# Fitting a nanobody to a minor tail protein

How does a binder cover a surface that is part oily and part charged? The target here, a minor tail protein, presents a loop bearing a tryptophan beside a helix rich in arginine. A tryptophan ring is largely nonpolar, while arginine combines a hydrocarbon stem with a positive tip that needs water or a polar partner.

Target sequence: MIVYGDPRVWAKRMLKDDGWLSGIPCTGTVPEDFSGDLVWLALDGGPQLHVREQVFLRVNVFSDTPDRAMSLARRVEAVLADGVDGDPVVFCRRSTGPDLLVDGARFDVYSLFELICRPVESE

Starting nanobody (VHH): QLQLVESGGGLVQAGGSLRLSCTASGSTWTMGWFRQGPGKEREFVAYIIVSDGSGYYADSVKGRFTISRDNAKNTLYLQMNSLKSEDTAVYYCAALSDYSYTKTVWGKGTRVTVSS

Predicted structure:
Amino acid sequence: MIVYGDPRVWAKRMLKDDGWLSGIPCTGTVPEDFSGDLVWLALDGGPQLHVREQVFLRVNVFSDTPDRAMSLARRVEAVLADGVDGDPVVFCRRSTGPDLLVDGARFDVYSLFELICRPVESE
Amino acid sequence: QLQLVESGGGLVQAGGSLRLSCTASGSTWTMGWFRQGPGKEREFVAYIIVSDGSGYYADSVKGRFTISRDNAKNTLYLQMNSLKSEDTAVYYCAALSDYSYTKTVWGKGTRVTVSS
Repeated sequence: MIVYGDPRVWAKRMLKDDGWLSGIPCTGTVPEDFSGDLVWLALDGGPQLHVREQVFLRVNVFSDTPDRAMSLARRVEAVLADGVDGDPVVFCRRSTGPDLLVDGARFDVYSLFELICRPVESE
Repeated sequence: QLQLVESGGGLVQAGGSLRLSCTASGSTWTMGWFRQGPGKEREFVAYIIVSDGSGYYADSVKGRFTISRDNAKNTLYLQMNSLKSEDTAVYYCAALSDYSYTKTVWGKGTRVTVSS
């Protein structure tokens, strides 16, 4: 039986290990009422979250200033691209963004990453 | 290419203050301070976004340390107040440069010793 790991676990690990990003909350959900910086990770593609081959990781970086949001998003790209380790991710490329969006008093930088994942083997 | 030169380290009594400086030889996007205590891994202290001057701090130093930058002098500062023995470390200036988002440029470090 072939089982795929959640690449969001990989992404959280890579961002947590980075000195520049480690203090910024990294979540799978966006709280209704939050302030400061936040990295939101989601899989794009609906209910096929653990499909082996290709998945798309959506990353939103929220901040109170556009320059900080963009700088953090660029660092996120650098960290993820350098963090490919086969556990489970073997390929990572930004396919979309970084695109600056305004959400009320917050800035949101959206990026989409194409990931190729290795299955978790039992043998 | 980009060089970072720290100064201002020294010996200080607990509860005292110290100001670290770091001069950059070229353009930077993000500058910050990291530290490495005895037998510990290097840890984040604070950084500043050069374009807007906004700072961000590790929880362990919030309210005691202030990061700032003099753009005309291309110099980063760390004002350290209410120092504790656990702040004893080698402090490193660091930057993300215009040339690479994948690599951190490091200074050589300046030693801070907080005596009890």

Structures and effects on binding alike come from computational prediction, and none is measured. Each variant is made from the best design so far and compared with it. Numbering is sequential along each chain and follows no antibody scheme. Residues belong to the binder unless identified as the target's.

## 1. S51I, L96K and Y101F

The combination of S51I, L96K and Y101F is worth a look, because it impairs predicted binding. In the starting design, Ser51 hydrogen-bonds to target Asp67, Leu96 lies against target Trp20 and Arg75, and Tyr101 rests on target Arg74. The swaps remove two hydroxyls and add a positive charge. No reliable pose emerges, and the blame cannot be divided among them.

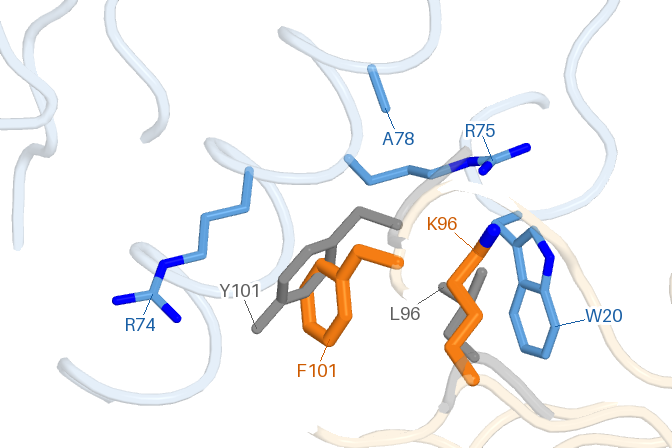
Y101F and L96K on the earlier pose, with old side chains gray, new ones orange, and target Trp20, Arg74, Arg75 and Ala78 blue. Here and below, any dashes link polar atoms that lie close in one sampled model; the text goes by what most predictions agree on, which may be fewer bonds.

## 2. L96R

With L96R alone, the binder is predicted to underperform the starting design. Leucine offers a nonpolar surface to target Trp20 and Arg75, whereas the arginine variant cannot be placed with confidence. A positive charge is probably unwelcome beside the target's arginine, which would also fit the lysine in variant 1.

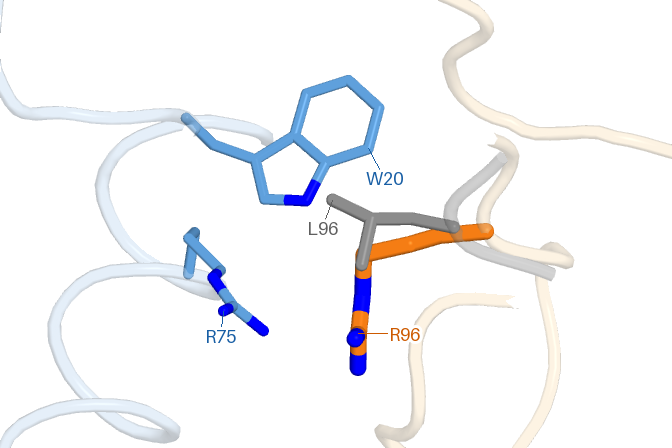
L96R on the earlier pose, beside target Trp20 and Arg75.

## 3. T104Q

T104Q is a probable impairment to predicted binding. Thr104 both touches target Trp20 and hydrogen-bonds to it; with glutamine, the pose is uncertain. Glutamine can form hydrogen bonds too, so the short reach and branched shape of threonine may be what matters.

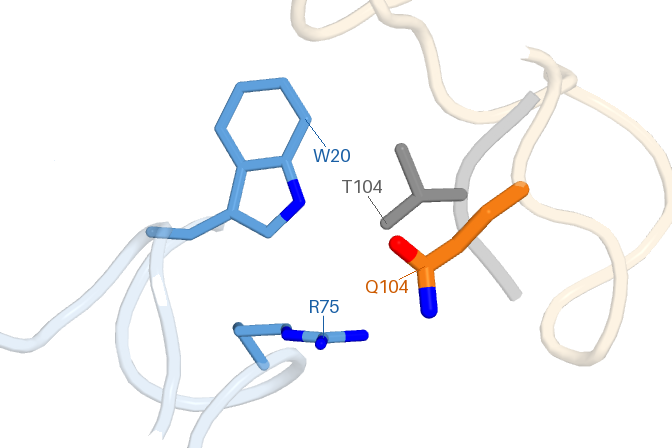
T104Q on the earlier pose, beside target Trp20 and Arg75.

## 4. M31V, Y47N and S54L

Benchmarked against the starting design, the variant with M31V, Y47N and S54L ranks higher for predicted binding. Asn47 keeps the tyrosine's contact with target Trp20 but gives up its packing and hydrogen bond with target Arg68. Positions 31 and 54 only graze the target, before and after.

Elsewhere, Ile49 reaches target Ser71, the Thr102 backbone bonds to target Arg75, and Asp52 no longer sits near the like charge of target Asp67. Tyr56 loses a hydrogen bond to target Gly23 and contact with target Ile24. No single swap can be credited from this comparison, and all three are carried forward.

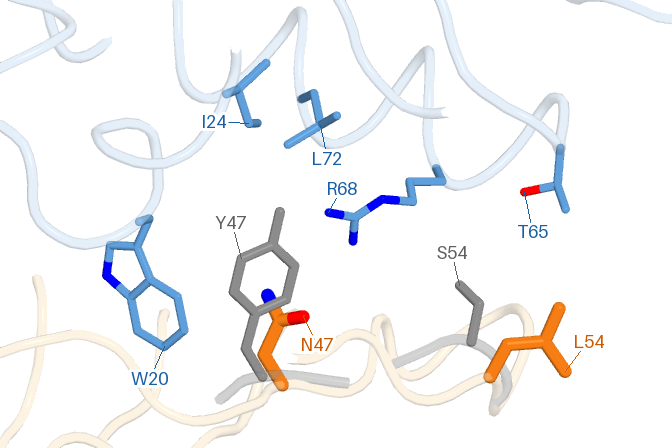
Y47N and S54L, with target Trp20, Ile24, Thr65, Arg68 and Leu72.

## 5. S100D

S100D deserves attention because it doesn't move predicted binding. Ser100 only brushes target Arg74 and Ala78, and aspartate makes no lasting contact, so a nearby arginine does not guarantee a salt bridge. Neighboring contacts shuffle, including loss of the Thr102 backbone bond, with no evident net cost. Serine stays.

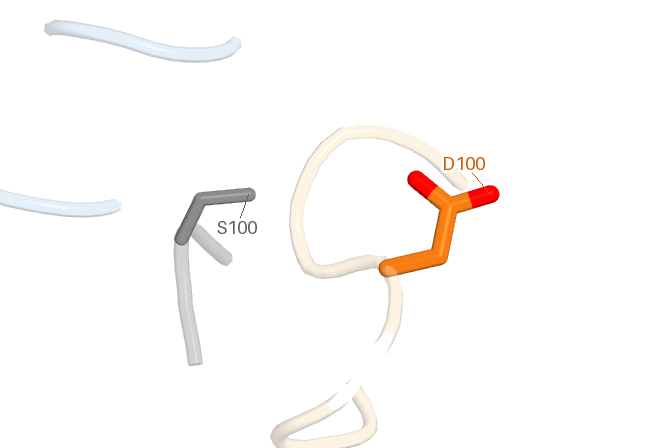
S100D, with the old binder laid onto the new pose and no target residue close enough to draw.

## 6. A94W

With A94W, the binder is predicted to fall far below the best design so far. The methyl group of Ala94 sits directly against target Trp20, and the tryptophan variant finds no dependable pose. A small side chain here probably leaves room for the target's ring, room that a second indole would fill.

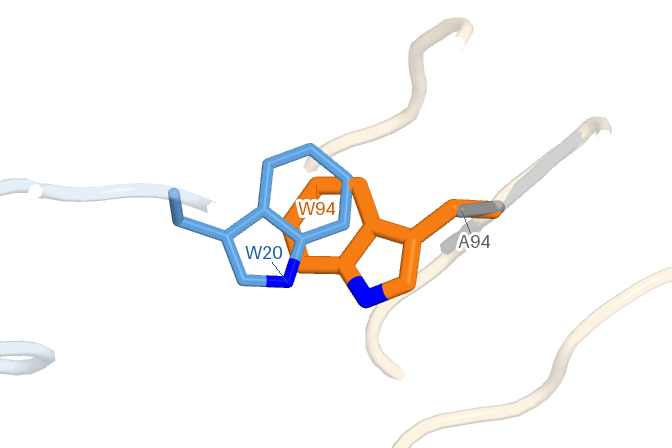
A94W on the earlier pose, beside target Trp20.

## 7. T30I

For T30I, the prediction is a probable wash. Threonine and isoleucine both branch close to the backbone, and both lie against target Trp20, so the hydroxyl seems dispensable in this design. Asn47 gains a hydrogen bond to target Arg68 without lifting the ranking. Thr30 is retained.

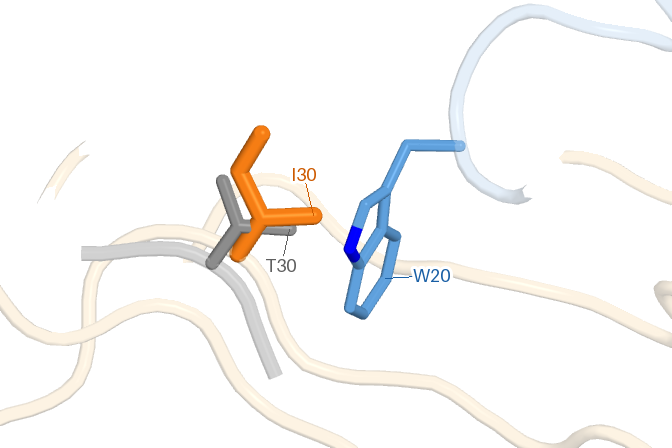
T30I beside target Trp20.

## 8. D52K

Set against the best design so far, D52K ranks far lower for predicted binding. Asp52 hydrogen-bonds to target Thr65, while the lysine variant has no trustworthy pose. Lysine might seem a good partner for nearby target Asp67, but it is longer, cannot accept a hydrogen bond, and may be repelled by target Arg68.

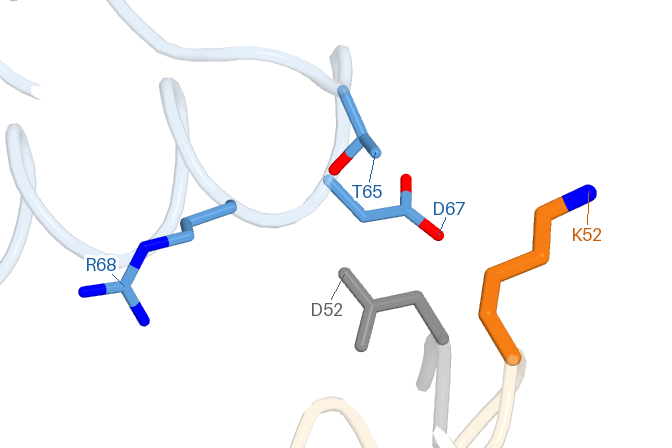
D52K on the earlier pose, beside target Thr65, Asp67 and Arg68.

## 9. L54Y

L54Y is instructive because it weakens predicted binding. Leucine hardly reaches target Thr65, whereas tyrosine packs against it, so added contact is no promise of improvement. The Thr102 backbone bond to target Arg75 disappears, but variant 5 tolerates that loss, and the contacts leave this result unexplained.

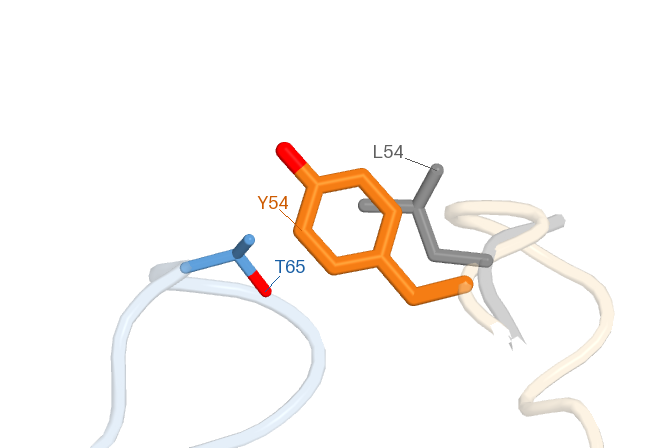
L54Y beside target Thr65.

## 10. I49Y

Carrying I49Y, the binder is expected to underperform the best design so far. Ile49 spans target Arg68 and Ser71. Tyrosine keeps only the serine contact, and the Thr102 backbone bond is lost again. A compact, branched side chain probably fits this face of the helix better than a long, flat ring.

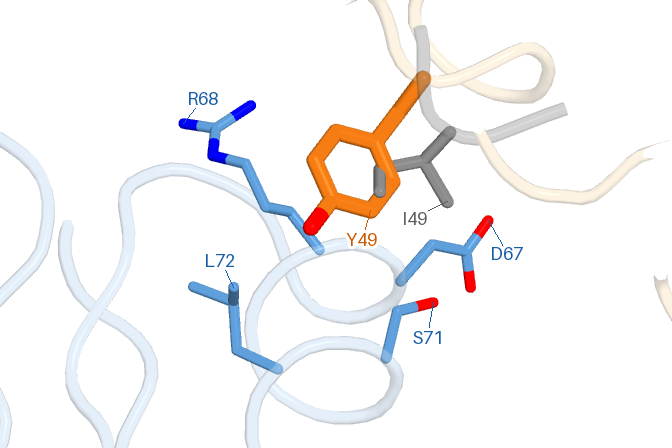
I49Y, with target Asp67, Arg68, Ser71 and Leu72.

## 11. G32A, D52S and Y101L

Together, G32A, D52S and Y101L give a large predicted impairment. Beforehand, Gly32 skims target Trp20, Asp52 bonds to target Thr65, and Tyr101 lies across target Ser71, Arg74 and Arg75, hydrogen-bonding to the serine. Afterward, the pose is unresolved. The added methyl, the lost carboxylate or the lost ring could each contribute.

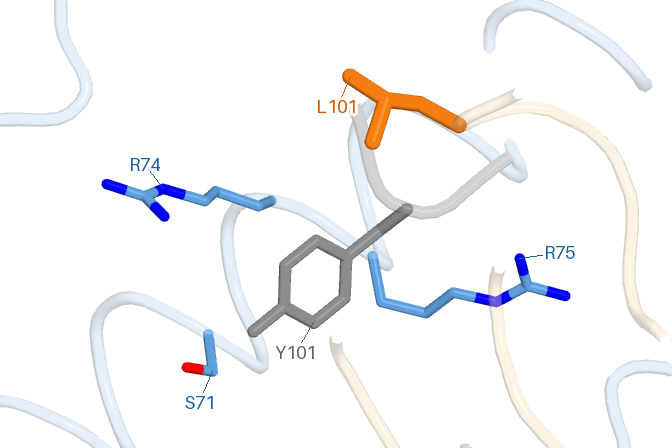
Y101L on the earlier pose, beside target Ser71, Arg74 and Arg75.

## 12. T30R

Compared with the best design so far, T30R ranks much lower for computed binding. Arginine still touches target Trp20 and adds a hydrogen bond to its backbone, but the binder shifts. Phe44 now meets target Gly19, while Ile49 leaves target Ser71, and Ser51 and Asp52 lose their bonds to target Asp67 and Thr65. Accommodating the long side chain apparently costs more across the interface than it gains locally.

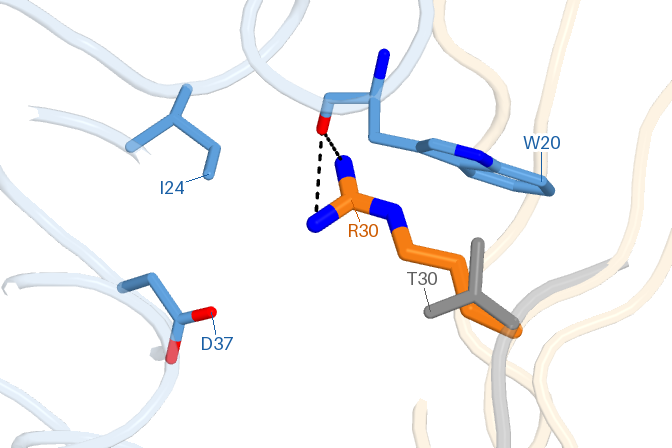
T30R, with the old binder laid onto the new pose, near target Trp20, Ile24 and Asp37.

## 13. G32A, I49L and Y101R

The set G32A, I49L and Y101R merits a look, because it sharply impairs predicted binding. Ile49 and Tyr101 both rest on the target helix before the swaps, and no convincing pose remains afterward. Arg101 may be repelled by target Arg74 and Arg75, although reshaping position 49 or crowding target Trp20 with Ala32 could also be responsible.

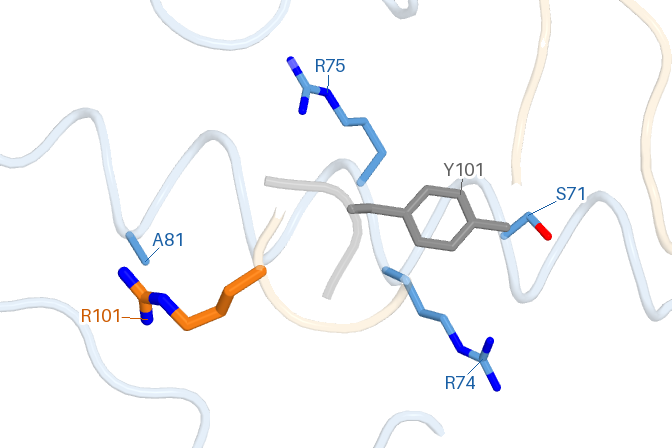
Y101R on the earlier pose, beside target Ser71, Arg74, Arg75 and Ala81.

## 14. Y56D

With Y56D, the binder is predicted to trail the best design so far by a wide margin. Tyr56 lies against target Arg68; the aspartate variant has no reliable placement, despite its complementary charge. The broad face of an aromatic ring probably serves this arginine better than a short carboxylate can.

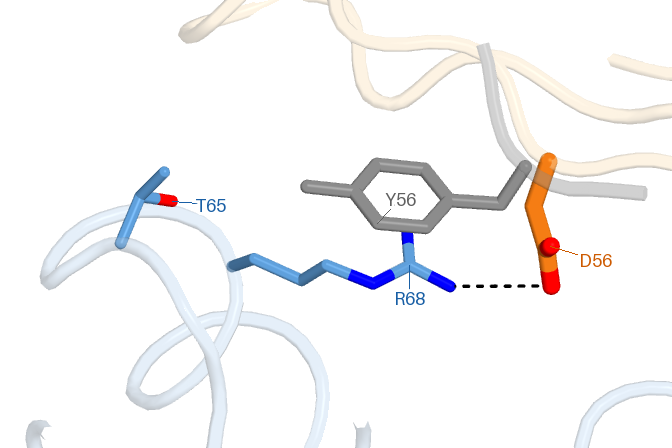
Y56D, with target Thr65 and Arg68.

## 15. N47Y

N47Y, which restores the starting residue, is a probable impairment in modelled binding. Both residues touch target Trp20. Tyrosine also regains its packing and hydrogen bond with target Arg68, while the Thr102 backbone bond goes. This isolates one swap from variant 4 and favors asparagine, perhaps because a smaller residue lets the binder seat better around the target's tryptophan.

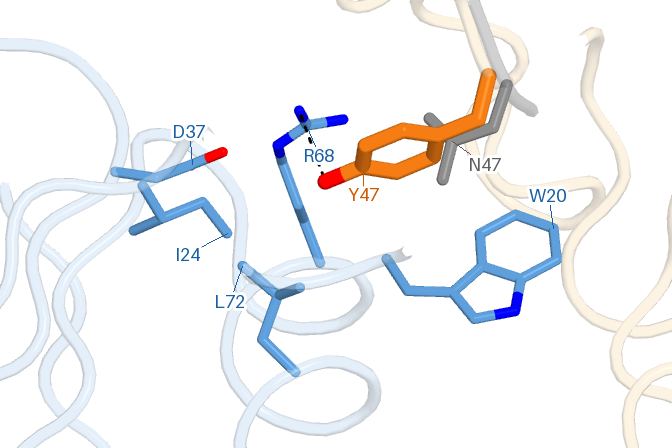
N47Y, with target Trp20, Ile24, Asp37, Arg68 and Leu72.

## 16. L96K, Y101S and T104M

Benchmarked against the best design so far, the variant with L96K, Y101S and T104M ranks far lower for predicted binding. It replaces two partners of target Trp20, Leu96 and Thr104, and removes the ring covering target Ser71, Arg74 and Arg75. Its pose is uncertain. The result agrees with variants 2 and 3 without singling out a swap.

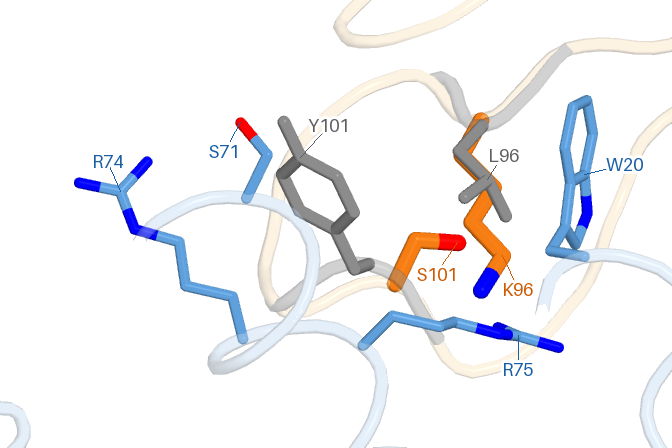
Y101S and L96K on the earlier pose, beside target Trp20, Ser71, Arg74 and Arg75.

## 17. L54S

L54S, which restores the starting residue, is worth a look, because it improves predicted binding. Leucine grazes target Thr65, and serine lightly touches both target Thr65 and Arg68. Ile49 trades target Ser71 for target Asp67, which Asp52 also meets despite their like charges.

These contacts offer no clear explanation, though a small polar residue may suit this rim of the interface better than leucine or tyrosine. Variant 4 seems to have improved in spite of S54L. Ser54 is carried forward.

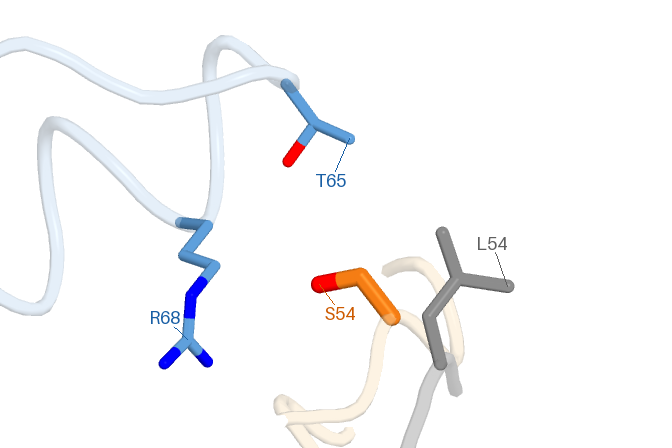
L54S, with target Thr65 and Arg68.

## 18. Y101H

With Y101H, the binder is predicted to outperform the best design so far. Like tyrosine, histidine lies across target Ser71, Arg74 and Arg75, hydrogen-bonds to the serine, and keeps a backbone hydrogen bond with target Arg75. The new contacts arise nearby, where Thr30 bonds to target Ser71 and Ile49 returns to it. The smaller ring may do the same job while letting its neighbors approach the helix. His101 is kept.

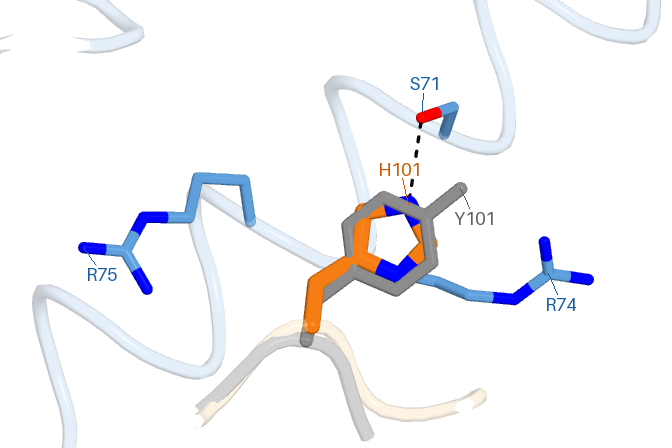
Y101H, with target Ser71, Arg74 and Arg75.

## 19. S54G, Y99V and S100V

For S54G, Y99V and S100V together, the prediction is a severe impairment. Tyr99 packs against target Arg74 and hydrogen-bonds to it, whereas the two serines make only glancing contact. The variant cannot be positioned reliably. Losing the tyrosine is a plausible cause, but the other swaps could alter loop shape, and none is tested alone.

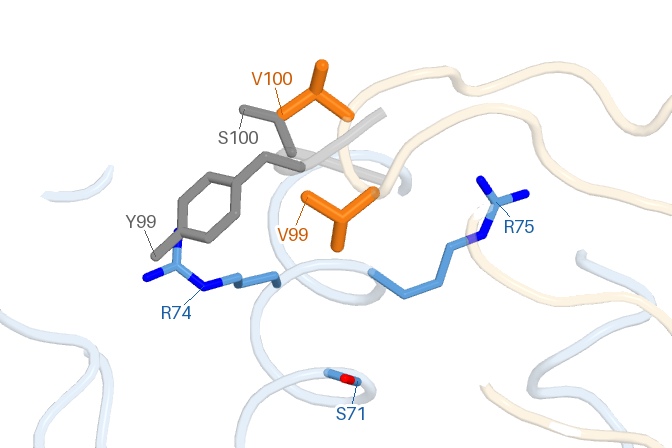
Y99V and S100V, with target Ser71, Arg74 and Arg75.

## What this target wants from a binder

The best design overall is variant 18, which differs from the start by M31V, Y47N and Y101H. It ranks far higher for predicted binding, and its interface is modelled with confidence. Single swaps support Asn47 and His101, while the contribution of Val31 is unknown.

Final sequence: QLQLVESGGGLVQAGGSLRLSCTASGSTWTVGWFRQGPGKEREFVANIIVSDGSGYYADSVKGRFTISRDNAKNTLYLQMNSLKSEDTAVYYCAALSDYSHTKTVWGKGTRVTVSS

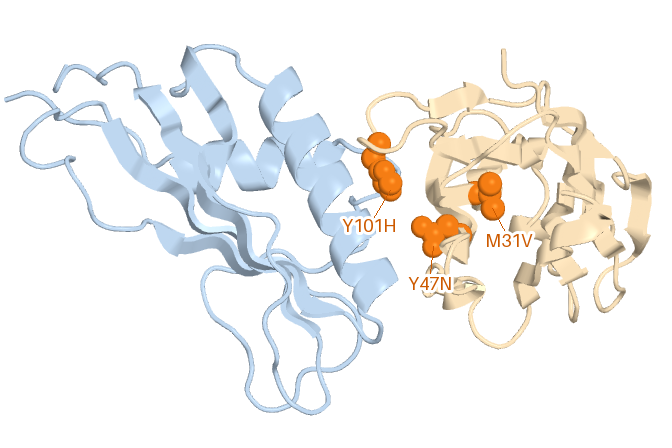
The final complex, with the target pale blue, the binder pale orange, and side chains that differ from the start as orange spheres.

The predictions favor a close-fitting pocket for target Trp20, lined by Thr30, Phe34, Asn47, Ala94, Leu96 and Thr104. They prefer a small residue at 94, a nonpolar one at 96, a short hydrogen-bonding one at 104, and asparagine over tyrosine at 47. Position 30 accepts threonine or isoleucine in the design where both are compared.

Along the target helix, they favor rings against the arginines: Tyr56 on target Arg68, Tyr99 on target Arg74, and His101 across target Arg74 and Arg75. Ile49 supplies compact packing, Ser51 and Asp52 hydrogen-bond to target Asp67 and Thr65, and serine suits the rim at 54.

The predictions argue against positive charge at 30, 52 or 96, against added bulk at 47, 49, 54 or 94, and against trading the ring at 56 for an acid simply because an arginine is near.